# Nanobody substitutions against a Methanoregulaceae STAS domain protein

The target was a STAS domain protein from Methanoregulaceae, and the sequence used may represent a single domain of it. Its site was largely helical, combining hydrophobic side chains with positively charged arginines and lysines.

Target sequence: MSTILQVVEERRGVVPVLFLKGRMDATTSPEAEAHINRLIDAGEHQLVVDLSGLEYISSAGLRVLLAGLKRLKQCGGTMKLSALGPEIRKVFDIAGFNRLFAIHGSLDEALGAGPAT

Starting nanobody (VHH) sequence: EVKLVESGGGLVQPGGSLRLSCAASGFTGDALLEGWYRQTPGKQRDLVADIDDDGSTRYGDSVKGRFTISRDNTKNTVYLQMNSLKPEDTAVYYCARLVETDDDFQWYWGQGTQVTVSS

Predicted complex (target, then binder):
Amino acid sequence: MSTILQVVEERRGVVPVLFLKGRMDATTSPEAEAHINRLIDAGEHQLVVDLSGLEYISSAGLRVLLAGLKRLKQCGGTMKLSALGPEIRKVFDIAGFNRLFAIHGSLDEALGAGPAT
Amino acid sequence: EVKLVESGGGLVQPGGSLRLSCAASGFTGDALLEGWYRQTPGKQRDLVADIDDDGSTRYGDSVKGRFTISRDNTKNTVYLQMNSLKPEDTAVYYCARLVETDDDFQWYWGQGTQVTVSS
Repeated sequence: MSTILQVVEERRGVVPVLFLKGRMDATTSPEAEAHINRLIDAGEHQLVVDLSGLEYISSAGLRVLLAGLKRLKQCGGTMKLSALGPEIRKVFDIAGFNRLFAIHGSLDEALGAGPAT
Repeated sequence: EVKLVESGGGLVQPGGSLRLSCAASGFTGDALLEGWYRQTPGKQRDLVADIDDDGSTRYGDSVKGRFTISRDNTKNTVYLQMNSLKPEDTAVYYCARLVETDDDFQWYWGQGTQVTVSS
């Protein structure tokens, strides 16, 4: 298992997308938090976090996502999660996070439309 | 030691009302989500109502407009006011609380209280 997290930022239209790859634990979660906070500080009100490459998430990682969700809600924005793998979905089911987040099966569903030409 | 204690269940006629209470004790953190679920034999546990830490509420489709969830933080108690009760509301009602602990996120459940709607 990798002990690192890669955070890849892309933009799909006006929506920033963060791809989280690897492990999101107490050691790596501050990097993801910094990326989320930077986007919110820059005035982004809509954020999609793609979890297709995420292999592991601890309670520390869950806290980062929850804190970002709360910040976005405070400015009238949204956080959507996409492409949870089976192991991450089990963690979210146990933690009750399915009730707290807007979760989509794919990035395209989270974005609500197909790609622009 | 954390504990959720339900009360207020019982037998009621169709069209009647009941008020369920869920008293929480021993919790050190605020709840992220508090609510009521119900279960009939042979079926999955279904959402009845919940309330998040911002005070936003959500209701199951079959109870919307008839049931009201509320919270009294001074008593650490969550209520479910159930009006216009129907036989299909007959179930065991569980109080639940989602809490951020030091180590993880944890659901806590009460023991359940029976609600029976019957003439």

All structures and changes in binding were computed from modelled interfaces, not measured. Each trial made one or more substitutions in the reference, meaning the best design up to that point, and was compared with it.

## 1. L32K

Binder Leu32, in CDR1, rested against target Leu66. The L32K variant was predicted to bind far less strongly, and the starting design remained the reference. The variant could not be placed reliably on the target. A charged lysine was probably a poor partner for the target's leucine.

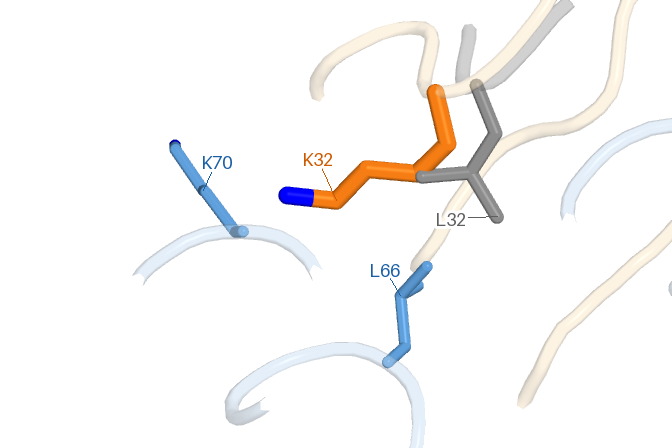
L32K beside target Leu66 and Lys70, with the old side chain gray, the new one orange and target residues blue, as in every close-up. Here and below, any dashes link polar atoms that lie close in one sampled model; the text follows the consensus of the predictions, so the two can differ.

## 2. D104L and W107H

Both residues lay in CDR3, where Asp104 grazed target Ser59 and Arg63, and Trp107 grazed target Ile94, Ala95 and Gly96. For the double variant, the modelled interface bound worse, and neither substitution was kept. No dependable binding geometry emerged, and such light original contacts did not reveal which change was responsible.

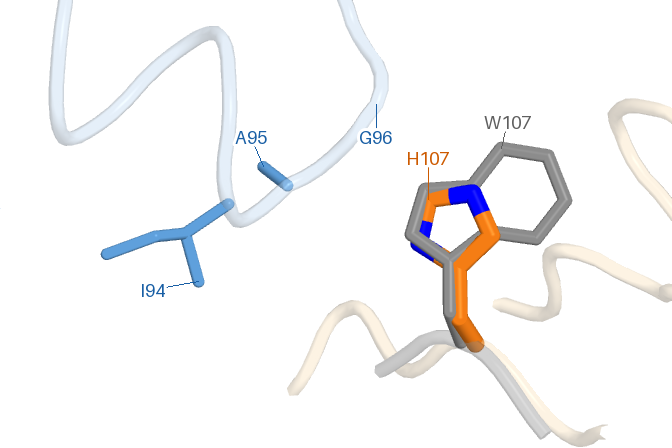
W107H with target Ile94, Ala95 and Gly96.

## 3. L33I

Binder Leu33, in CDR1, lay against target Arg99. Predicted affinity improved after L33I, and this variant became the reference.

Ile33 kept the contact with target Arg99 and added target Leu100, while binder Leu98 settled against target Ala95. Isoleucine is as large as leucine but branches closer to the backbone, so the gain probably came from a better fit of shape.

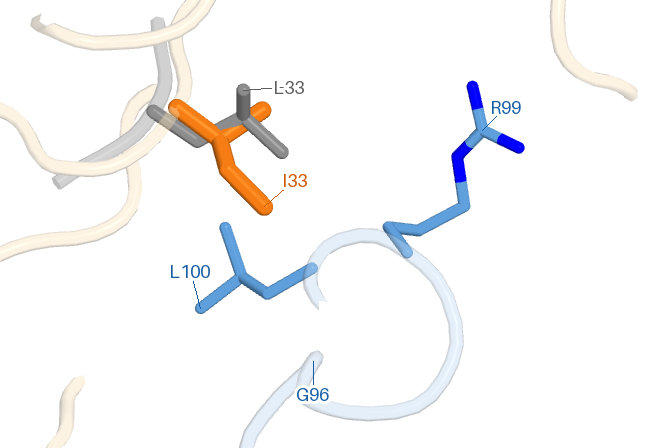
L33I with target Gly96, Arg99 and Leu100.

## 4. D54V

Binder Asp54, in CDR2, formed a salt bridge with target Lys73. Relative to the reference, D54V made the predicted interaction weaker, and it was dropped. Valine still touched the lysine, but nonpolar contact apparently did not make up for the lost charge pair.

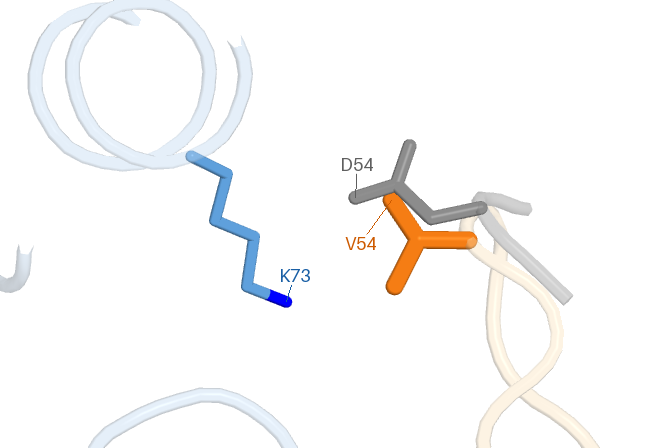
D54V with target Lys73.

## 5. F105Q

Binder Phe105, in CDR3, nestled among target Leu62, Arg63, Leu66 and Phe97. As a variant of the reference, F105Q was predicted to be a much weaker binder and was set aside. Its position on the target was uncertain. A polar amide probably could not replace a broad aromatic ring on this mostly hydrophobic patch.

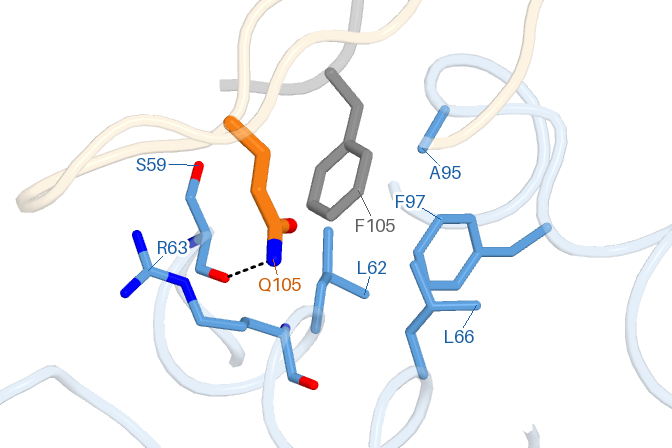
F105Q with target Ser59, Leu62, Arg63, Leu66, Ala95 and Phe97.

## 6. F105T

Threonine next replaced the same Phe105, removing the ring from target Leu62, Arg63, Leu66 and Phe97. Computed binding went down sharply with F105T, so phenylalanine stayed. There was no trustworthy model of the new contacts, but threonine was probably too short and too polar to cover the patch.

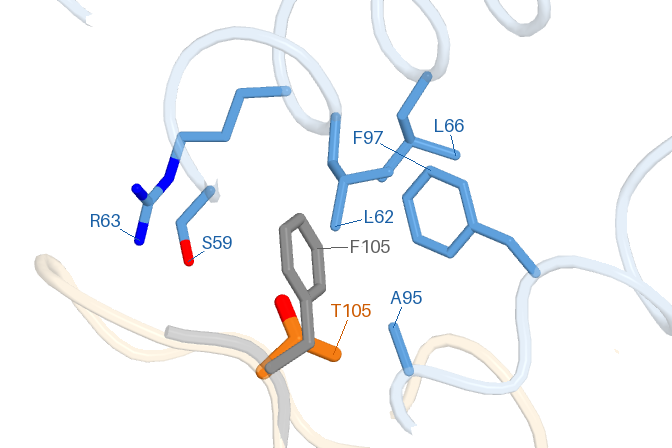
F105T laid onto the reference's pose, with target Ser59, Leu62, Arg63, Leu66, Ala95 and Phe97.

## 7. R58E and L98W

Binder Arg58, in CDR2, lay against target Arg99 despite their like charges, and binder Leu98, in CDR3, contacted target Ala95 and Gly96. The double variant was expected to bind far less strongly, and both substitutions were discarded.

No clear bound arrangement was found. Glutamate might have seemed a natural partner for the target arginine, but the loss of Arg58's packing, crowding by the bulky tryptophan, or both could have outweighed any attraction.

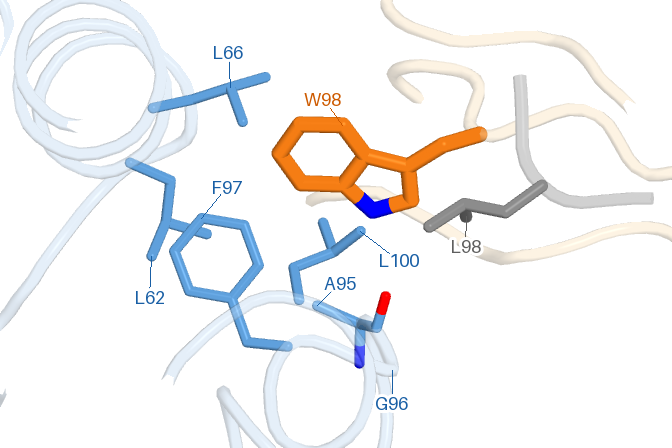
L98W with target Leu62, Leu66, Ala95, Gly96, Phe97 and Leu100.

## 8. L32F

This substitution put an aromatic ring where binder Leu32 met target Leu66. For the L32F variant, the modelled interface bound far worse, and leucine was retained. The new contacts could not be established. Together with L32K, the result suggested that this position needed a suitable size and shape as well as hydrophobicity.

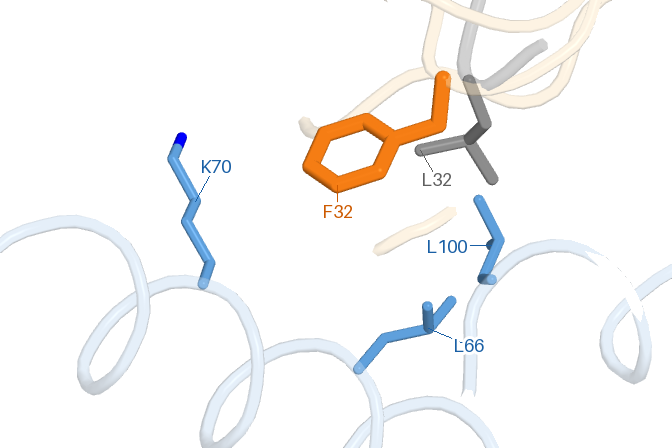
L32F with target Leu66, Lys70 and Leu100.

## 9. R58Y

Binder Arg58, the like-charged neighbour of target Arg99, was now changed alone. Predicted affinity was greatly reduced after R58Y, and the reference stood.

The variant had no well-defined placement, so its contacts offered no explanation. The long, flexible arginine may have supplied packing or local support that tyrosine could not. Removing an apparent charge conflict was evidently not enough to help.

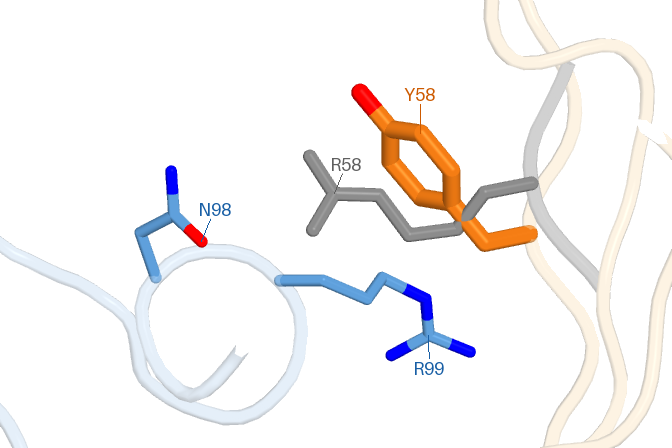
R58Y with target Asn98 and Arg99.

## 10. D54Q

Glutamine replaced binder Asp54, the salt-bridge partner of target Lys73. Relative to the reference, D54Q weakened the computed interaction and was not kept.

Gln54 touched the lysine without a salt bridge, and binder Leu98 lost its contact with target Ala95. Since both a polar and a nonpolar neutral residue had fallen short, the negative charge was probably what mattered here.

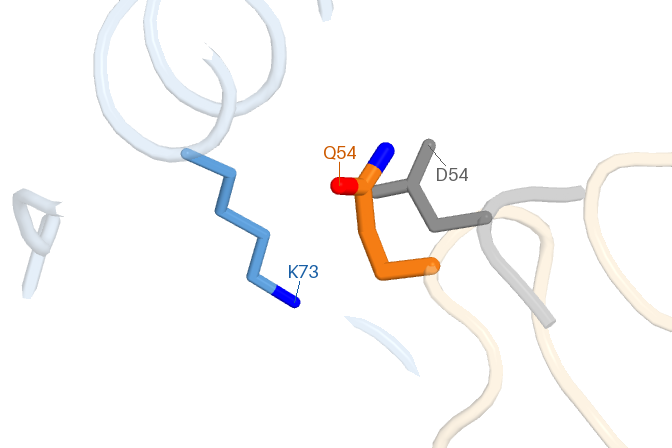
D54Q with target Lys73.

## 11. I33D and D104T

Binder Ile33 sat against target Arg99 and Leu100, while binder Asp104 only skimmed target Ser59 and Arg63. The double variant was a weaker predicted binder than the reference and was not carried forward.

The nanobody shifted on the target, leaving Asp33 in faint contact with target Leu100 and Thr104 without a consistent partner. Binder Leu32, Asp54 and Leu98 lost their respective interactions with target Leu66, Lys73 and Ala95. Placing a charge at a hydrophobic contact could have caused the shift, although D104T may also have contributed.

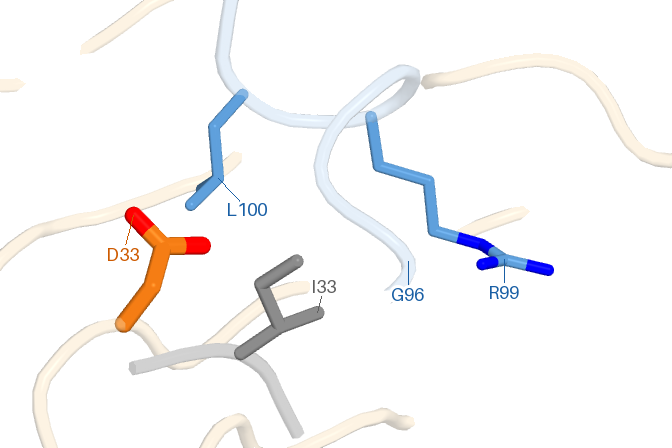
I33D with target Gly96, Arg99 and Leu100.

## 12. D103F

Binder Asp103, in CDR3, made a backbone hydrogen bond to target Ser59. Predicted binding stayed about the same with D103F, and the reference was unchanged. Phe103 made the same bond, and a contact that did not depend on the side chain probably explained this tolerance.

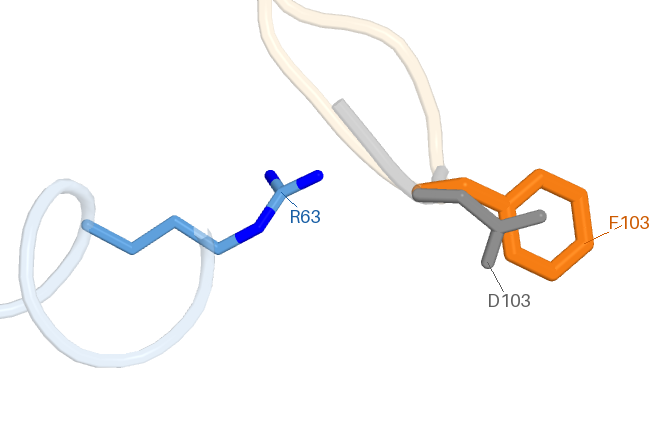
D103F with target Arg63.

## 13. D50N

Binder Asp50, in CDR2, lay against target Arg99 and formed a salt bridge with it. The D50N variant was predicted to bind far less strongly, so aspartate stayed.

The variant's binding geometry was unresolved. Asparagine has nearly the shape of aspartate but no charge, which pointed to the salt bridge as an important anchor.

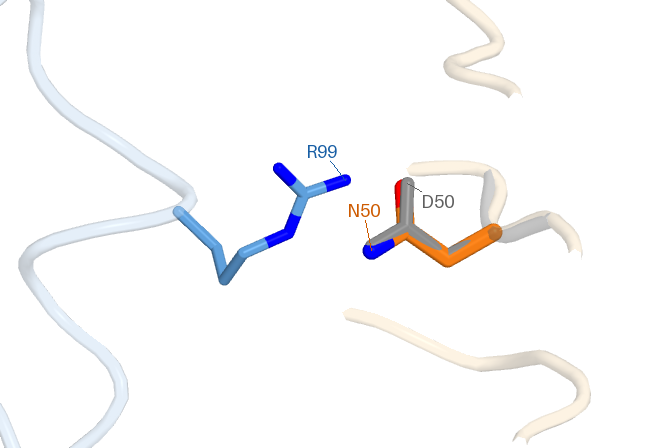
D50N laid onto the reference's pose, with target Arg99.

## 14. D52I and D103T

Binder Asp52, in CDR2, had only marginal contact with target Lys73, and binder Asp103 made its backbone hydrogen bond to target Ser59. For the double variant, the modelled interface bound better, and both substitutions joined L33I in the new reference.

Ile52 pressed against target Arg99 and Leu100, and Thr103 preserved the backbone bond, although a salt bridge from binder Asp53 to target Lys70 was lost. The added hydrophobic contact was a plausible source of the gain, but neither substitution was tested alone.

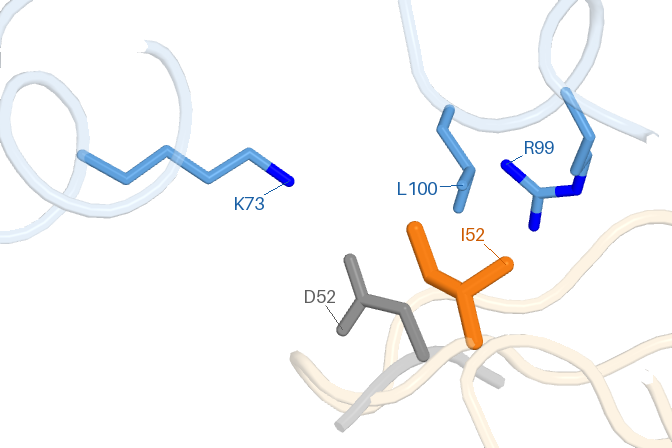
D52I with target Lys73, Arg99 and Leu100.

## 15. I52T and L98K

In this reference, binder Ile52 contacted target Arg99 and Leu100, and binder Leu98 only brushed target Ala95 and Gly96. Predicted affinity was reduced after I52T and L98K, and neither was kept.

Thr52 still reached both of its target partners. Lys98 rested on target Ala95 and hydrogen-bonded to the backbone of target Ile94 and Ala95, while binder Ile33 lost a contact with target Gly96. The new bonds may not have repaid the cost of taking more polar side chains out of water, though the two effects could not be separated.

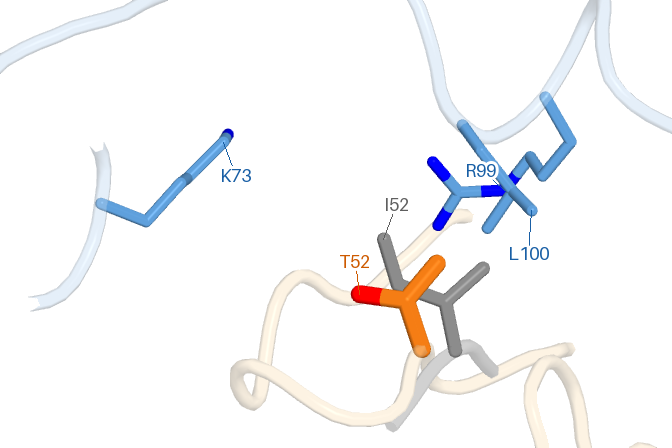
I52T with target Lys73, Arg99 and Leu100.

## 16. I33T

Binder Ile33 now lay across target Gly96, Arg99 and Leu100. Relative to the reference, I33T made the predicted interaction much weaker, and isoleucine stayed.

Thr33 scarcely reached target Arg99 and Leu100, although binder Leu98 gained closer contact with target Gly96. Threonine branches like isoleucine but is smaller and polar, so branching apparently helped only when it came with enough nonpolar bulk.

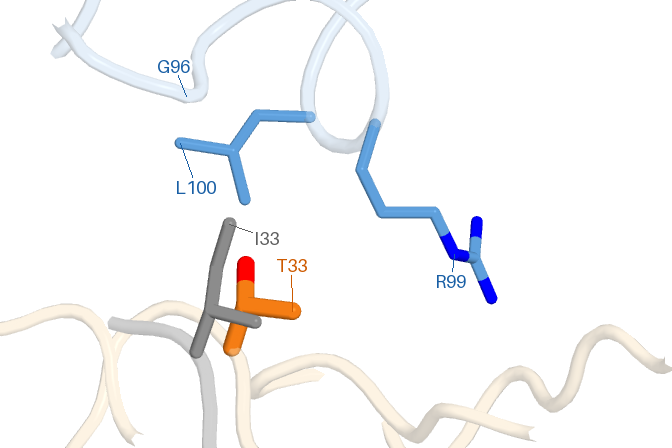
I33T with target Gly96, Arg99 and Leu100.

## 17. F105R

Arginine replaced binder Phe105 at its contact with target Leu62, Arg63, Leu66 and Phe97. As a variant of the reference, F105R was computed to be a far weaker binder and was dropped.

As with glutamine and threonine, no reliable complex was obtained. All three probably suffered from losing the hydrophobic ring, and arginine may also have been repelled by target Arg63.

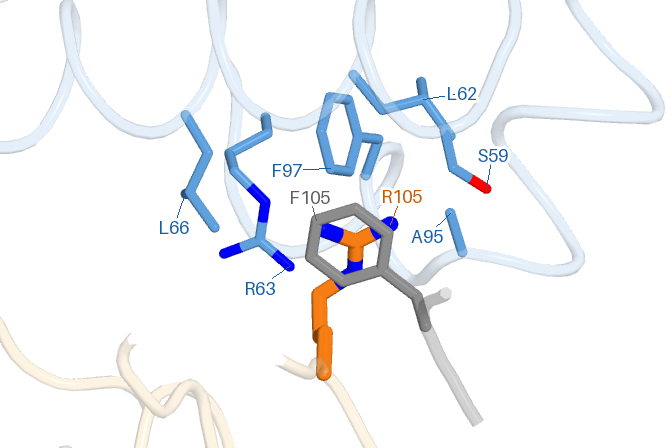
F105R with target Ser59, Leu62, Arg63, Leu66, Ala95 and Phe97.

## 18. S56D

Binder Ser56, in CDR2, made a backbone hydrogen bond to target Arg99. Predicted binding went up with S56D, and the variant became the reference.

Asp56 kept that bond and added a salt bridge to the same arginine, which was already paired with binder Asp50. The gain probably came from adding a complementary charge without giving up the existing contact.

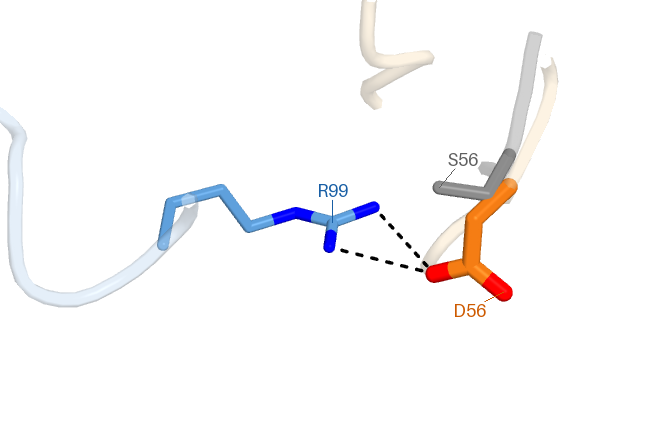
S56D with target Arg99.

## The final design

The best design overall carried L33I, D52I, S56D and D103T. It was predicted to bind far better than the starting nanobody, with moderate confidence in the modelled interface.

Final sequence: EVKLVESGGGLVQPGGSLRLSCAASGFTGDALIEGWYRQTPGKQRDLVADIIDDGDTRYGDSVKGRFTISRDNTKNTVYLQMNSLKPEDTAVYYCARLVETDTDFQWYWGQGTQVTVSS

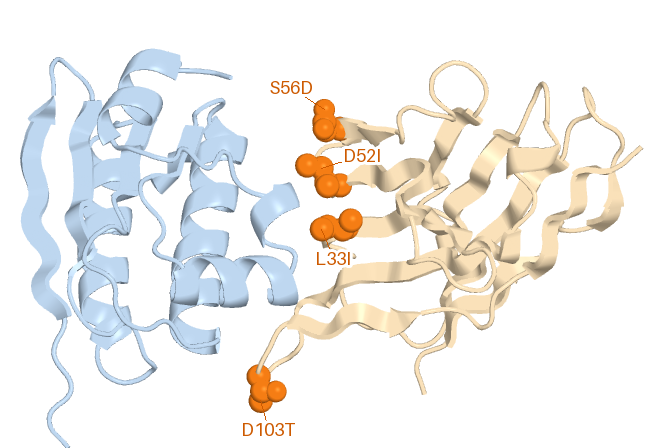
The whole final complex, with the target pale blue, the binder pale orange and side chains that differ from the start as orange spheres.

## What the target wanted from a binder

The predictions favored closely fitting hydrophobic side chains over the target's nonpolar surface. Binder Phe105 covered target Leu62, Leu66 and Phe97 alongside Arg63, and binder Leu32 met target Leu66 and Leu100. Against target Arg99 and Leu100, isoleucine was the preferred residue at binder position 33. Binder Ile52 shared that surface and binder Leu98 contacted target Ala95, though the evidence for both came only from paired substitutions.

They also favored acidic side chains facing the target's positive charges: binder Asp50 and Asp56 at target Arg99, and binder Asp54 at target Lys73. Target Arg63 was held by a salt bridge from binder Glu100 and backbone hydrogen bonds from binder Thr101 and Asp102, none of which was varied. Binder position 103, which bonded through its backbone, tolerated quite different side chains.

On the binder, the predictions argued against polar or charged replacements at positions 32, 33 and 105, a phenylalanine at 32, and neutralizing Asp50 or Asp54. They also favored keeping Arg58, even though it sat beside a like charge on the target.